# Shaping an antibody interface against SufT

The surface this antibody covers on SufT, an iron-sulfur assembly protein of the SUF system from Sphingobacteriaceae, is part helix and part loop. The helices present small and nonpolar side chains among a few polar ones, while the neighboring loops display prolines, glutamates and a methionine.

Target sequence: MKTAIIETLRLVIDPELEINIIDMGLVYSIDINEEEKKIEVDMTLSSPGCPMGAAIVGSVENCLKHYYNQYKPVINLVWEPAWSYERISEEGKRLLGM

Starting antibody Fv, heavy and light variable domains: VH: QVQLQESGPGLVKPSETLSLTCTVSGFTSPQNIIHWVRQAPGKGLEWLGVIDTFAWTNYNTPFTSRLTISVDTSKNQFSLKLSSVTAADTAVYYCARMYQLSLLHWGQGTLVTVSS VL: EIVLTQSPDFQSVTPKEKVTITCRASQSVRSYLHWYQQKPDQSPKLLIKHATTLQSGIPSRFSGSGSGTDFTLTINSLEAEDAATYYCQQSQSEEWTFGQGTKLEIK

Here is the predicted structure of the unmutated complex.
């Protein structure tokens, strides 16, 4: 289920870099609580001043509500550790032409 | 490449609901972020709101009580409804697709006239 | 709300002249300031993104400068087809705003 959630979250794009949030390294953890029927996602943004921050978080929440409608998504925006370009995956680097 | 096309009735009676559809075609992305912008005759551009493929929305504050933006992902169609219209809502309505936080792709626009 | 104020509202210009249009923001928009050209009965067209980056396919006579609150669009040698209305727009805030527009006419 966790691997499926990761693939589903590849549908959500960072609108500044125009790559998906998984390959950008914005998702730090995913926790599934079967007793409470919750999907808890710890994620970050490229900076605290990101103009599209609310949009990205809202899109993650709505994406999970759509594909996992029996679960309540809980999205936690975290700032430690700080995001850096080193968190971009090898596929993300290829998509960006790095 | 990417094409956007607005459609809907050109004439709407006062107090009724203006309803428009934007169809996105061409190059596809798993996510589209669509903005609605209007322009009253002889006036400037006015931002109305934004929606993405997952139905996340944000509205320009003066319109929050009257404006609904929605999406049908199976048809790649984005809809705008503006309730309780008056002559002040007469405008050309555009949809535009965001790319890198700017509006690169615009529809041709559709004129909606609010008149008795 | 971030208000964008353009100057001038209107300018009548001779071909080959240099034209400068300014946009002032009521608070900092960093570099999230974009310029559009709109000809009569046409959709707006993106010219400059992120204050200074020329959009692909736009002639090099167009350039943008500035950051924070003060921005400039420059047309180095005006051509007849540049007669249009020009708008600045900010994407710094969650509620986007446009400047009121600057209309250029050819003498």
């Amino acid at each position: 289920m966790k691997t499926a959630i990761i693939e589903t979250l590849r549908l959500v794009i960072d609108p500044e870099l125009e790559i998906n949030i998984i390959d950008m390294g914005l998702v730090y953890s995913i926790d599934i609580n079967e007793e409470e029927k919750k999907i808890e996602v710890d994620m970050t943004l490229s900076s605290p001043g990101c103009p599209m921050g609310a949009a990205i978080v809202g899109s993650v929440e709505n994406c999970l509500k759509h594909y996992y409608n029996q679960y309540k998504p809980v999205i936690n925006l975290v700032w430690e550790p700080a995001w850096s370009y080193e968190r971009i995956s090898e596929e993300g680097k290829r998509l960006l032409g790095m | 490449q990417v094409q956007l096309q607005e459609s809907g009735p050109g004439l709407v009676k006062p107090s009724e609901t203006l309803s428009l559809t934007c169809t996105v075609s061409g190059f596809t992305s798993p996510q589209n972020i669509i903005h609605w912008v209007r322009q009253a005759p002889g006036k400037g551009l006015e931002w109305l709101g934004v929606i993405d493929t997952f139905a996340w929305t944000n509205y320009n504050t003066p319109f929050t009580s009257r404006l609904t933006i929605s999406v049908d992902t199976s048809k790649n169609q984005f809809s705008l409804k503006l309730s309780s219209v008056t002559a002040a809502d007469t405008a050309v309505y555009y949809c535009a697709r965001m790319y890198q936080l700017s509006l690169l792709h615009w529809g041709q626009g559709t004129l909606v006239t609010v008149s008795s | 709300e971030i208000v964008l104020t353009q100057s001038p509202d209107f300018q009548s210009v001779t071909p080959k002249e240099k034209v400068t249009i300014t946009c002032r923001a009521s608070q900092s928009v960093r570099s999230y300031l974009h310029w559009y050209q709109q000809k009569p009965d046409q959709s707006p067209k993106l010219l400059i993104k992120h204050a200074t980056t020329l959009q692909s396919g736009i002639p090099s006579r167009f350039s943008g400068s500035g950051s924070g609150t003060d921005f400039t669009l420059t047309i180095n040698s005006l051509e007849a087809e540049d007669a249009a209305t020009y708008y600045c727009q900010q994407s710094q805030s969650e509620e986007w705003t446009f400047g009121q527009g600057t209309k250029l006419e050819i003498k």

Numbering runs sequentially along each chain and follows no antibody scheme. The structures are computed rather than measured, so read every effect on binding as a prediction. Each mutant is built on the running best, initially the starting antibody.

## Around target Met52

The light chain mutation E94D shortens a CDR-L3 glutamate that only grazes target Ala54. Predicted binding is stronger, and this mutant becomes the running best. Light Asp94 brushes target Met52 and Ala54, while heavy Leu101 gains a hydrogen bond between its backbone and that of target Pro15. Since the aspartate itself makes so little contact, the benefit may be indirect, perhaps a better seating of CDR-H3.

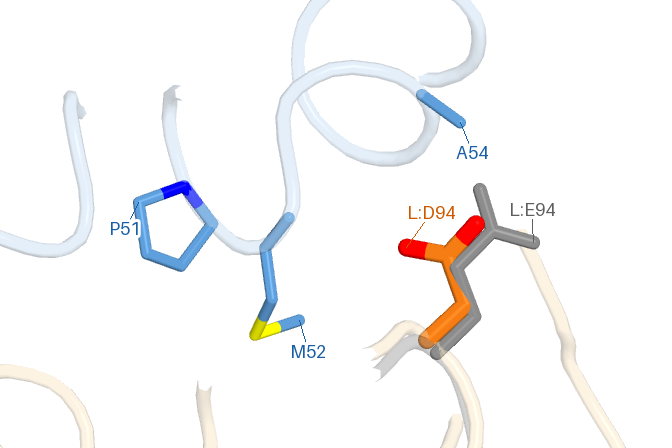
Light E94D near target Pro51, Met52 and Ala54, with the old side chain in gray, the new one in orange and target residues in blue. Only one of the repeated predictions is pictured each time, with dashes for its possible hydrogen bonds; only those that persist from model to model count as bonds in the text.

Heavy V50G removes the side chain of a CDR-H2 valine that just reaches target Met52. The mutation is expected to hurt, so valine stays. Glycine keeps no steady contact with the target, although heavy Pro30 now meets target Ile13. The valine may support its neighbors, or glycine may leave the backbone too flexible.

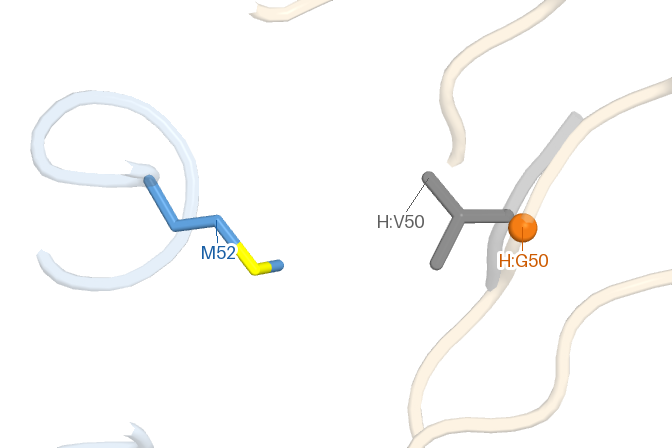
Heavy V50G beside target Met52.

## The helical face and the acidic loop

In CDR-H2, heavy Phe54 rests against target Leu11 and Cys63 and hydrogen-bonds through its backbone to target Asn62. F54V exchanges the ring for a small branched side chain. This mutant is a far poorer predicted binder and is discarded. Valine contacts target Ser59 and Cys63, but the Leu11 contact and the Asn62 bond disappear. Although heavy Trp56 picks up target Ser59, it loses Ala54; heavy Gln31 also loses its bond to target Ile13, and heavy Met98 its contact with target Met52. The ring probably helps position the wider interface.

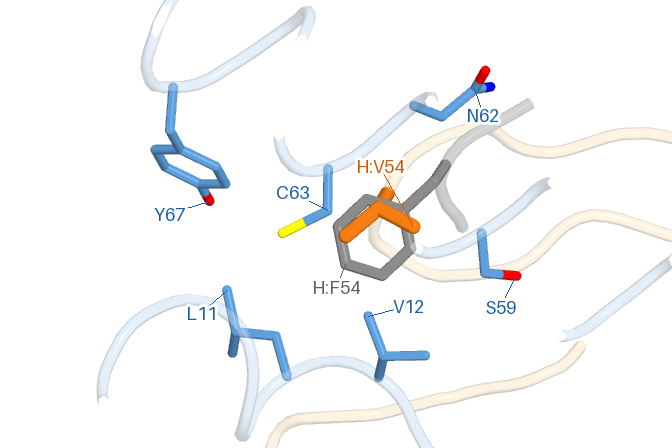
Heavy F54V among target Leu11, Ser59, Asn62 and Cys63.

Heavy Q100E puts a negative charge in CDR-H3, where the glutamine's backbone hydrogen-bonds to target Glu18 and to the backbone of target Pro15. Predicted binding is essentially unchanged, and the running best stands. Both bonds survive, though heavy Gln31 no longer lies against target Ile13. Bonds made by the backbone plausibly depend little on the side chain.

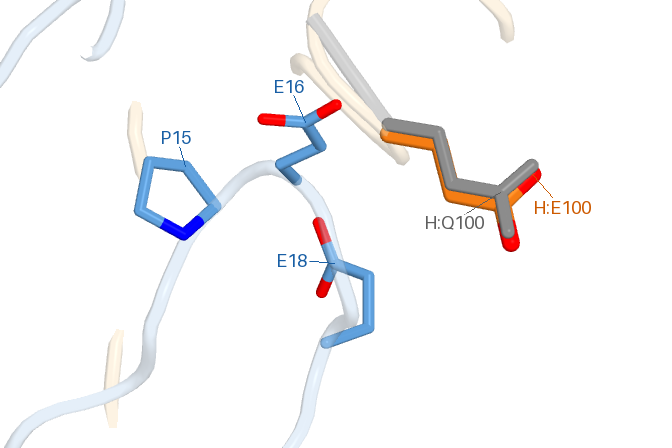
Heavy Q100E with target Pro15, Glu16 and Glu18.

Heavy Asp52, in CDR-H2, hydrogen-bonds to target Ser59, and D52N replaces it with a neutral amide of similar shape. The mutation is expected neither to help nor to hurt, and is not kept. Asparagine preserves the bond, suggesting that the charge is dispensable. Heavy Phe54 adds contacts with target Val12 and Ser59, and heavy Gln100 with target Glu18, to no evident benefit.

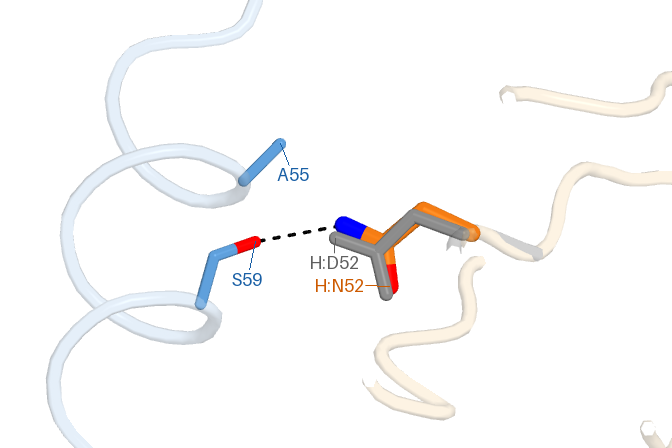
Heavy D52N beside target Ala55 and Ser59.

In CDR-H1, heavy Q31Y substitutes an aromatic ring for a glutamine that lies against target Ile13 and hydrogen-bonds to its backbone. The result is a comparable predicted binder, so glutamine remains. Tyrosine still touches Ile13 but bonds to target Ser59 instead, and heavy Gln100 gains contact with target Glu18. The new polar interaction may simply offset the lost one.

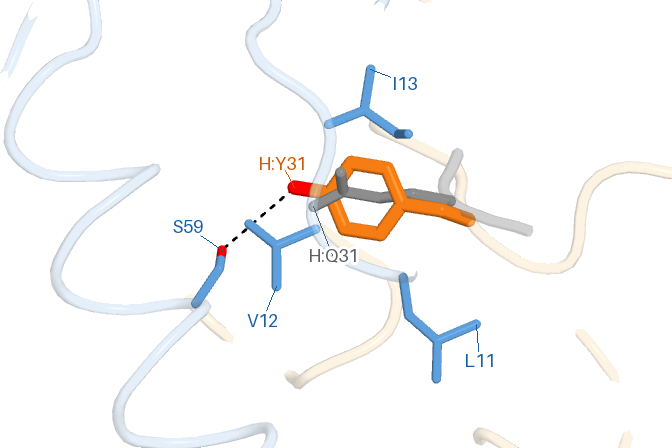
Heavy Q31Y with target Leu11, Val12, Ile13 and Ser59.

## The CDR-H2 surface

Heavy V50I enlarges the valine that skims target Met52 by one carbon. Predicted binding is weaker, and the mutation is dropped. Isoleucine does make fuller contact with Met52, so contacts alone do not explain the result. With glycine also disfavored, a reasonable inference is that this site suits a side chain of about valine's size.

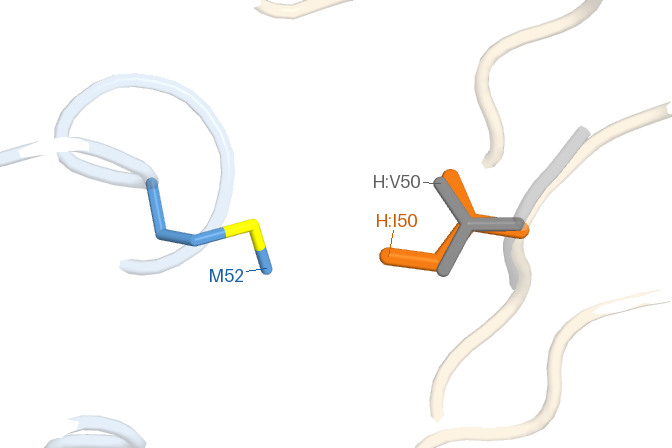
Heavy V50I beside target Met52.

Heavy F54H offers a smaller, polar ring in place of the phenylalanine that touches target Leu11 and Cys63 and bonds through its backbone to target Asn62. The mutant is a poorer predicted binder, though the loss is smaller than with valine, and phenylalanine stays. Histidine retains those interactions, adds contact with target Ser59 and hydrogen-bonds to the Leu11 backbone; heavy Gln100 also settles against target Glu18. A ring seems to preserve the geometry, but this largely nonpolar patch probably prefers a hydrophobic one. Burying polar atoms has a cost that a hydrogen bond does not always repay.

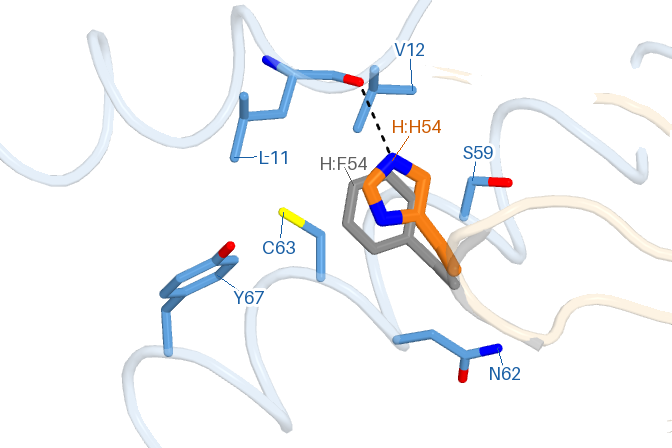
Heavy F54H among target Leu11, Ser59, Asn62 and Cys63.

## The loops bearing target Pro15 and Pro51

Light Gln92, in CDR-L3, makes only glancing contact with target Gly49 and Pro51. Q92L turns it nonpolar. Predicted binding holds level, and the running best is retained. Leucine merely brushes Pro51, apparently too peripheral to bury much useful surface.

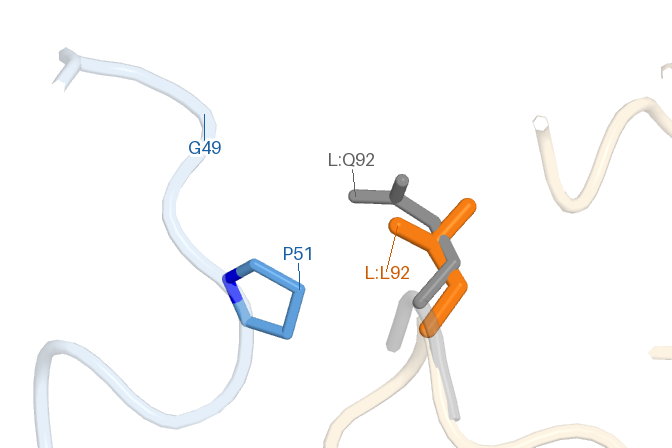
Light Q92L near target Gly49 and Pro51.

Heavy L101G deletes a CDR-H3 side chain nestled among target Pro15, Glu16, Pro51 and Met52, at a position whose backbone bonds to that of Pro15. Predicted binding is much weaker, and the mutant is rejected. The backbone bond persists, but all of the leucine's packing is gone, and a new contact between heavy Ile33 and target Pro15 does not compensate. Leucine likely acts as a hydrophobic plug between the target's loops.

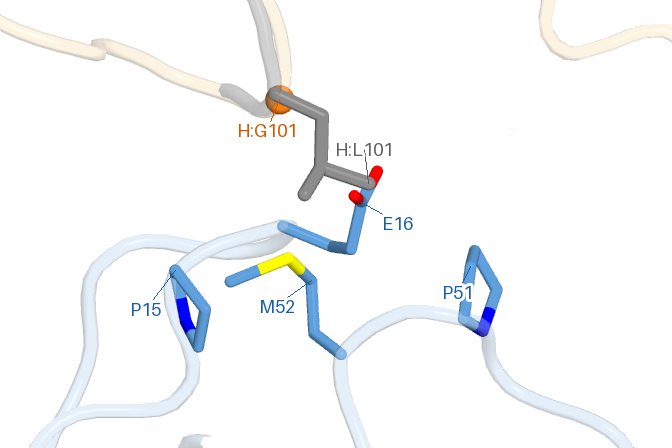
Heavy L101G amid target Pro15, Glu16, Pro51 and Met52.

Next door, heavy Q100K gives a positive charge to the position whose backbone bonds to target Pro15 and Glu18. Little changes in predicted binding, so glutamine is kept. Lysine maintains both bonds and also lies along Glu18. Neutral, negative and positive residues fare alike here, which suggests that the backbone does most of the work.

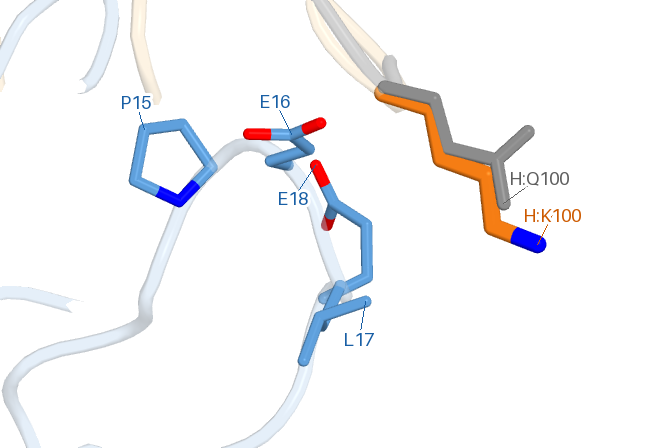
Heavy Q100K with target Pro15, Glu16, Leu17 and Glu18.

Light Tyr32, in CDR-L1, hydrogen-bonds to target Glu16 and presses against both Glu16 and target Pro51. Y32N substitutes a short amide. This is expected to hurt, and tyrosine stays. Asparagine keeps only a faint contact with Pro51; although able to form hydrogen bonds, it is presumably too short to reach the glutamate or replace the ring's surface.

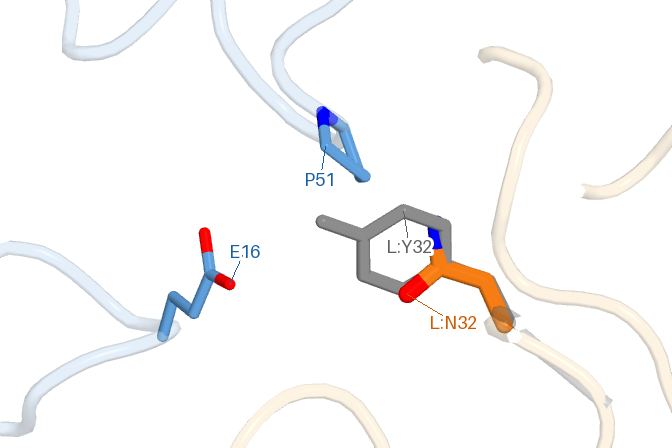
Light Y32N beside target Glu16 and Pro51.

Heavy Y99F removes the hydroxyl from a CDR-H3 tyrosine that leans on target Glu18. The mutant is an equivalent predicted binder and is not carried forward. Phenylalanine makes the same contact, implying that the hydroxyl contributes little.

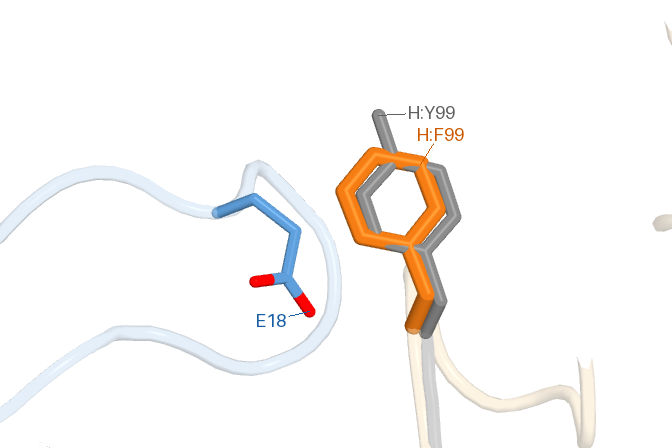
Heavy Y99F beside target Glu18.

## The CDR-H1 surface

Heavy Q31N shortens the glutamine that touches target Ile13 and bonds to its backbone. Predicted binding stays about the same, as does the running best. Asparagine keeps the contact without the hydrogen bond, while heavy Gln100 gains contact with target Glu18. Together with the tyrosine mutant, this suggests that the Ile13 bond is expendable.

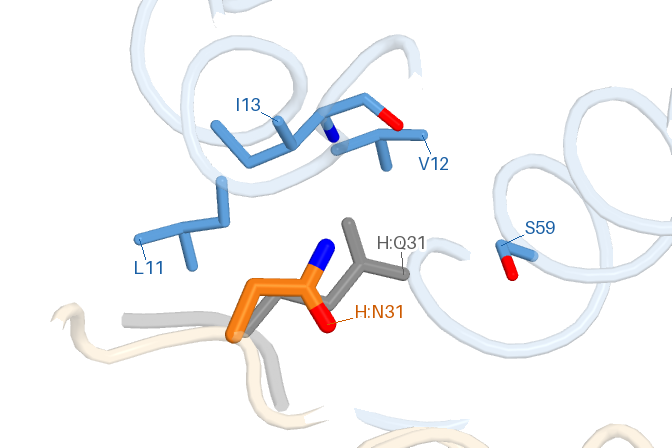
Heavy Q31N with target Leu11, Val12, Ile13 and Ser59.

Heavy I33Y places a hydroxyl-bearing ring where isoleucine only skims target Pro15 and Met52. This mutant is a better predicted binder and becomes the running best. Tyrosine fits against target Met52 and Ala55 and hydrogen-bonds to target Ser59. Its greater reach probably fills underused space, giving a nonpolar patch and a nearby hydroxyl suitable partners at once.

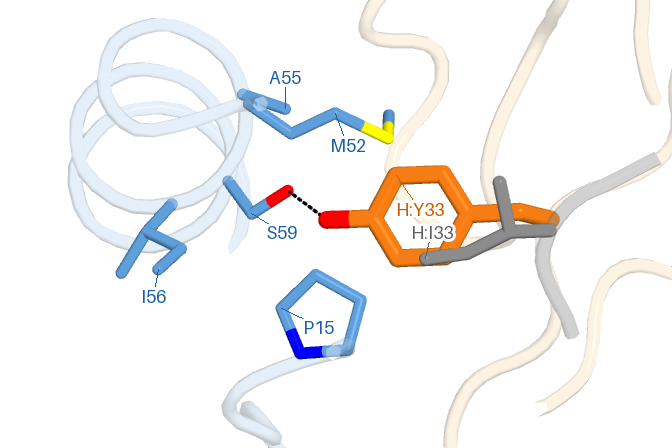
Heavy I33Y among target Pro15, Met52, Ala55 and Ser59.

## The interface as a whole

The best design overall carries light E94D and heavy I33Y. Its predicted binding is much stronger than that of the starting antibody, and its interface is modeled with confidence.

Final sequence: VH: QVQLQESGPGLVKPSETLSLTCTVSGFTSPQNYIHWVRQAPGKGLEWLGVIDTFAWTNYNTPFTSRLTISVDTSKNQFSLKLSSVTAADTAVYYCARMYQLSLLHWGQGTLVTVSS VL: EIVLTQSPDFQSVTPKEKVTITCRASQSVRSYLHWYQQKPDQSPKLLIKHATTLQSGIPSRFSGSGSGTDFTLTINSLEAEDAATYYCQQSQSDEWTFGQGTKLEIK

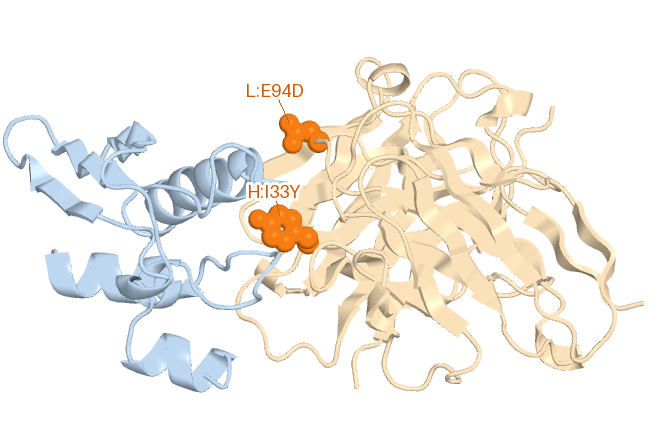
The final complex, with the target in pale blue, the binder in pale orange and the side chains changed by light E94D and heavy I33Y as orange spheres.

The predictions favor large hydrophobic side chains at the main anchors: heavy Phe54 against target Leu11 and Cys63, and heavy Leu101 between the loops bearing target Pro15 and Met52. They also favor tyrosine where it can both pack and hydrogen-bond, at heavy 33 toward target Ser59 and at light 32 toward target Glu16. Aspartate is preferred to glutamate at light 94, for less clear reasons, and valine to either glycine or isoleucine at heavy 50.

Heavy 31, 52, 99 and 100 and light 92 tolerate the substitutions tried, without predicted gain. The changes to avoid are shrinking heavy Phe54, heavy Leu101 or light Tyr32, making the heavy 54 ring polar, and resizing heavy Val50.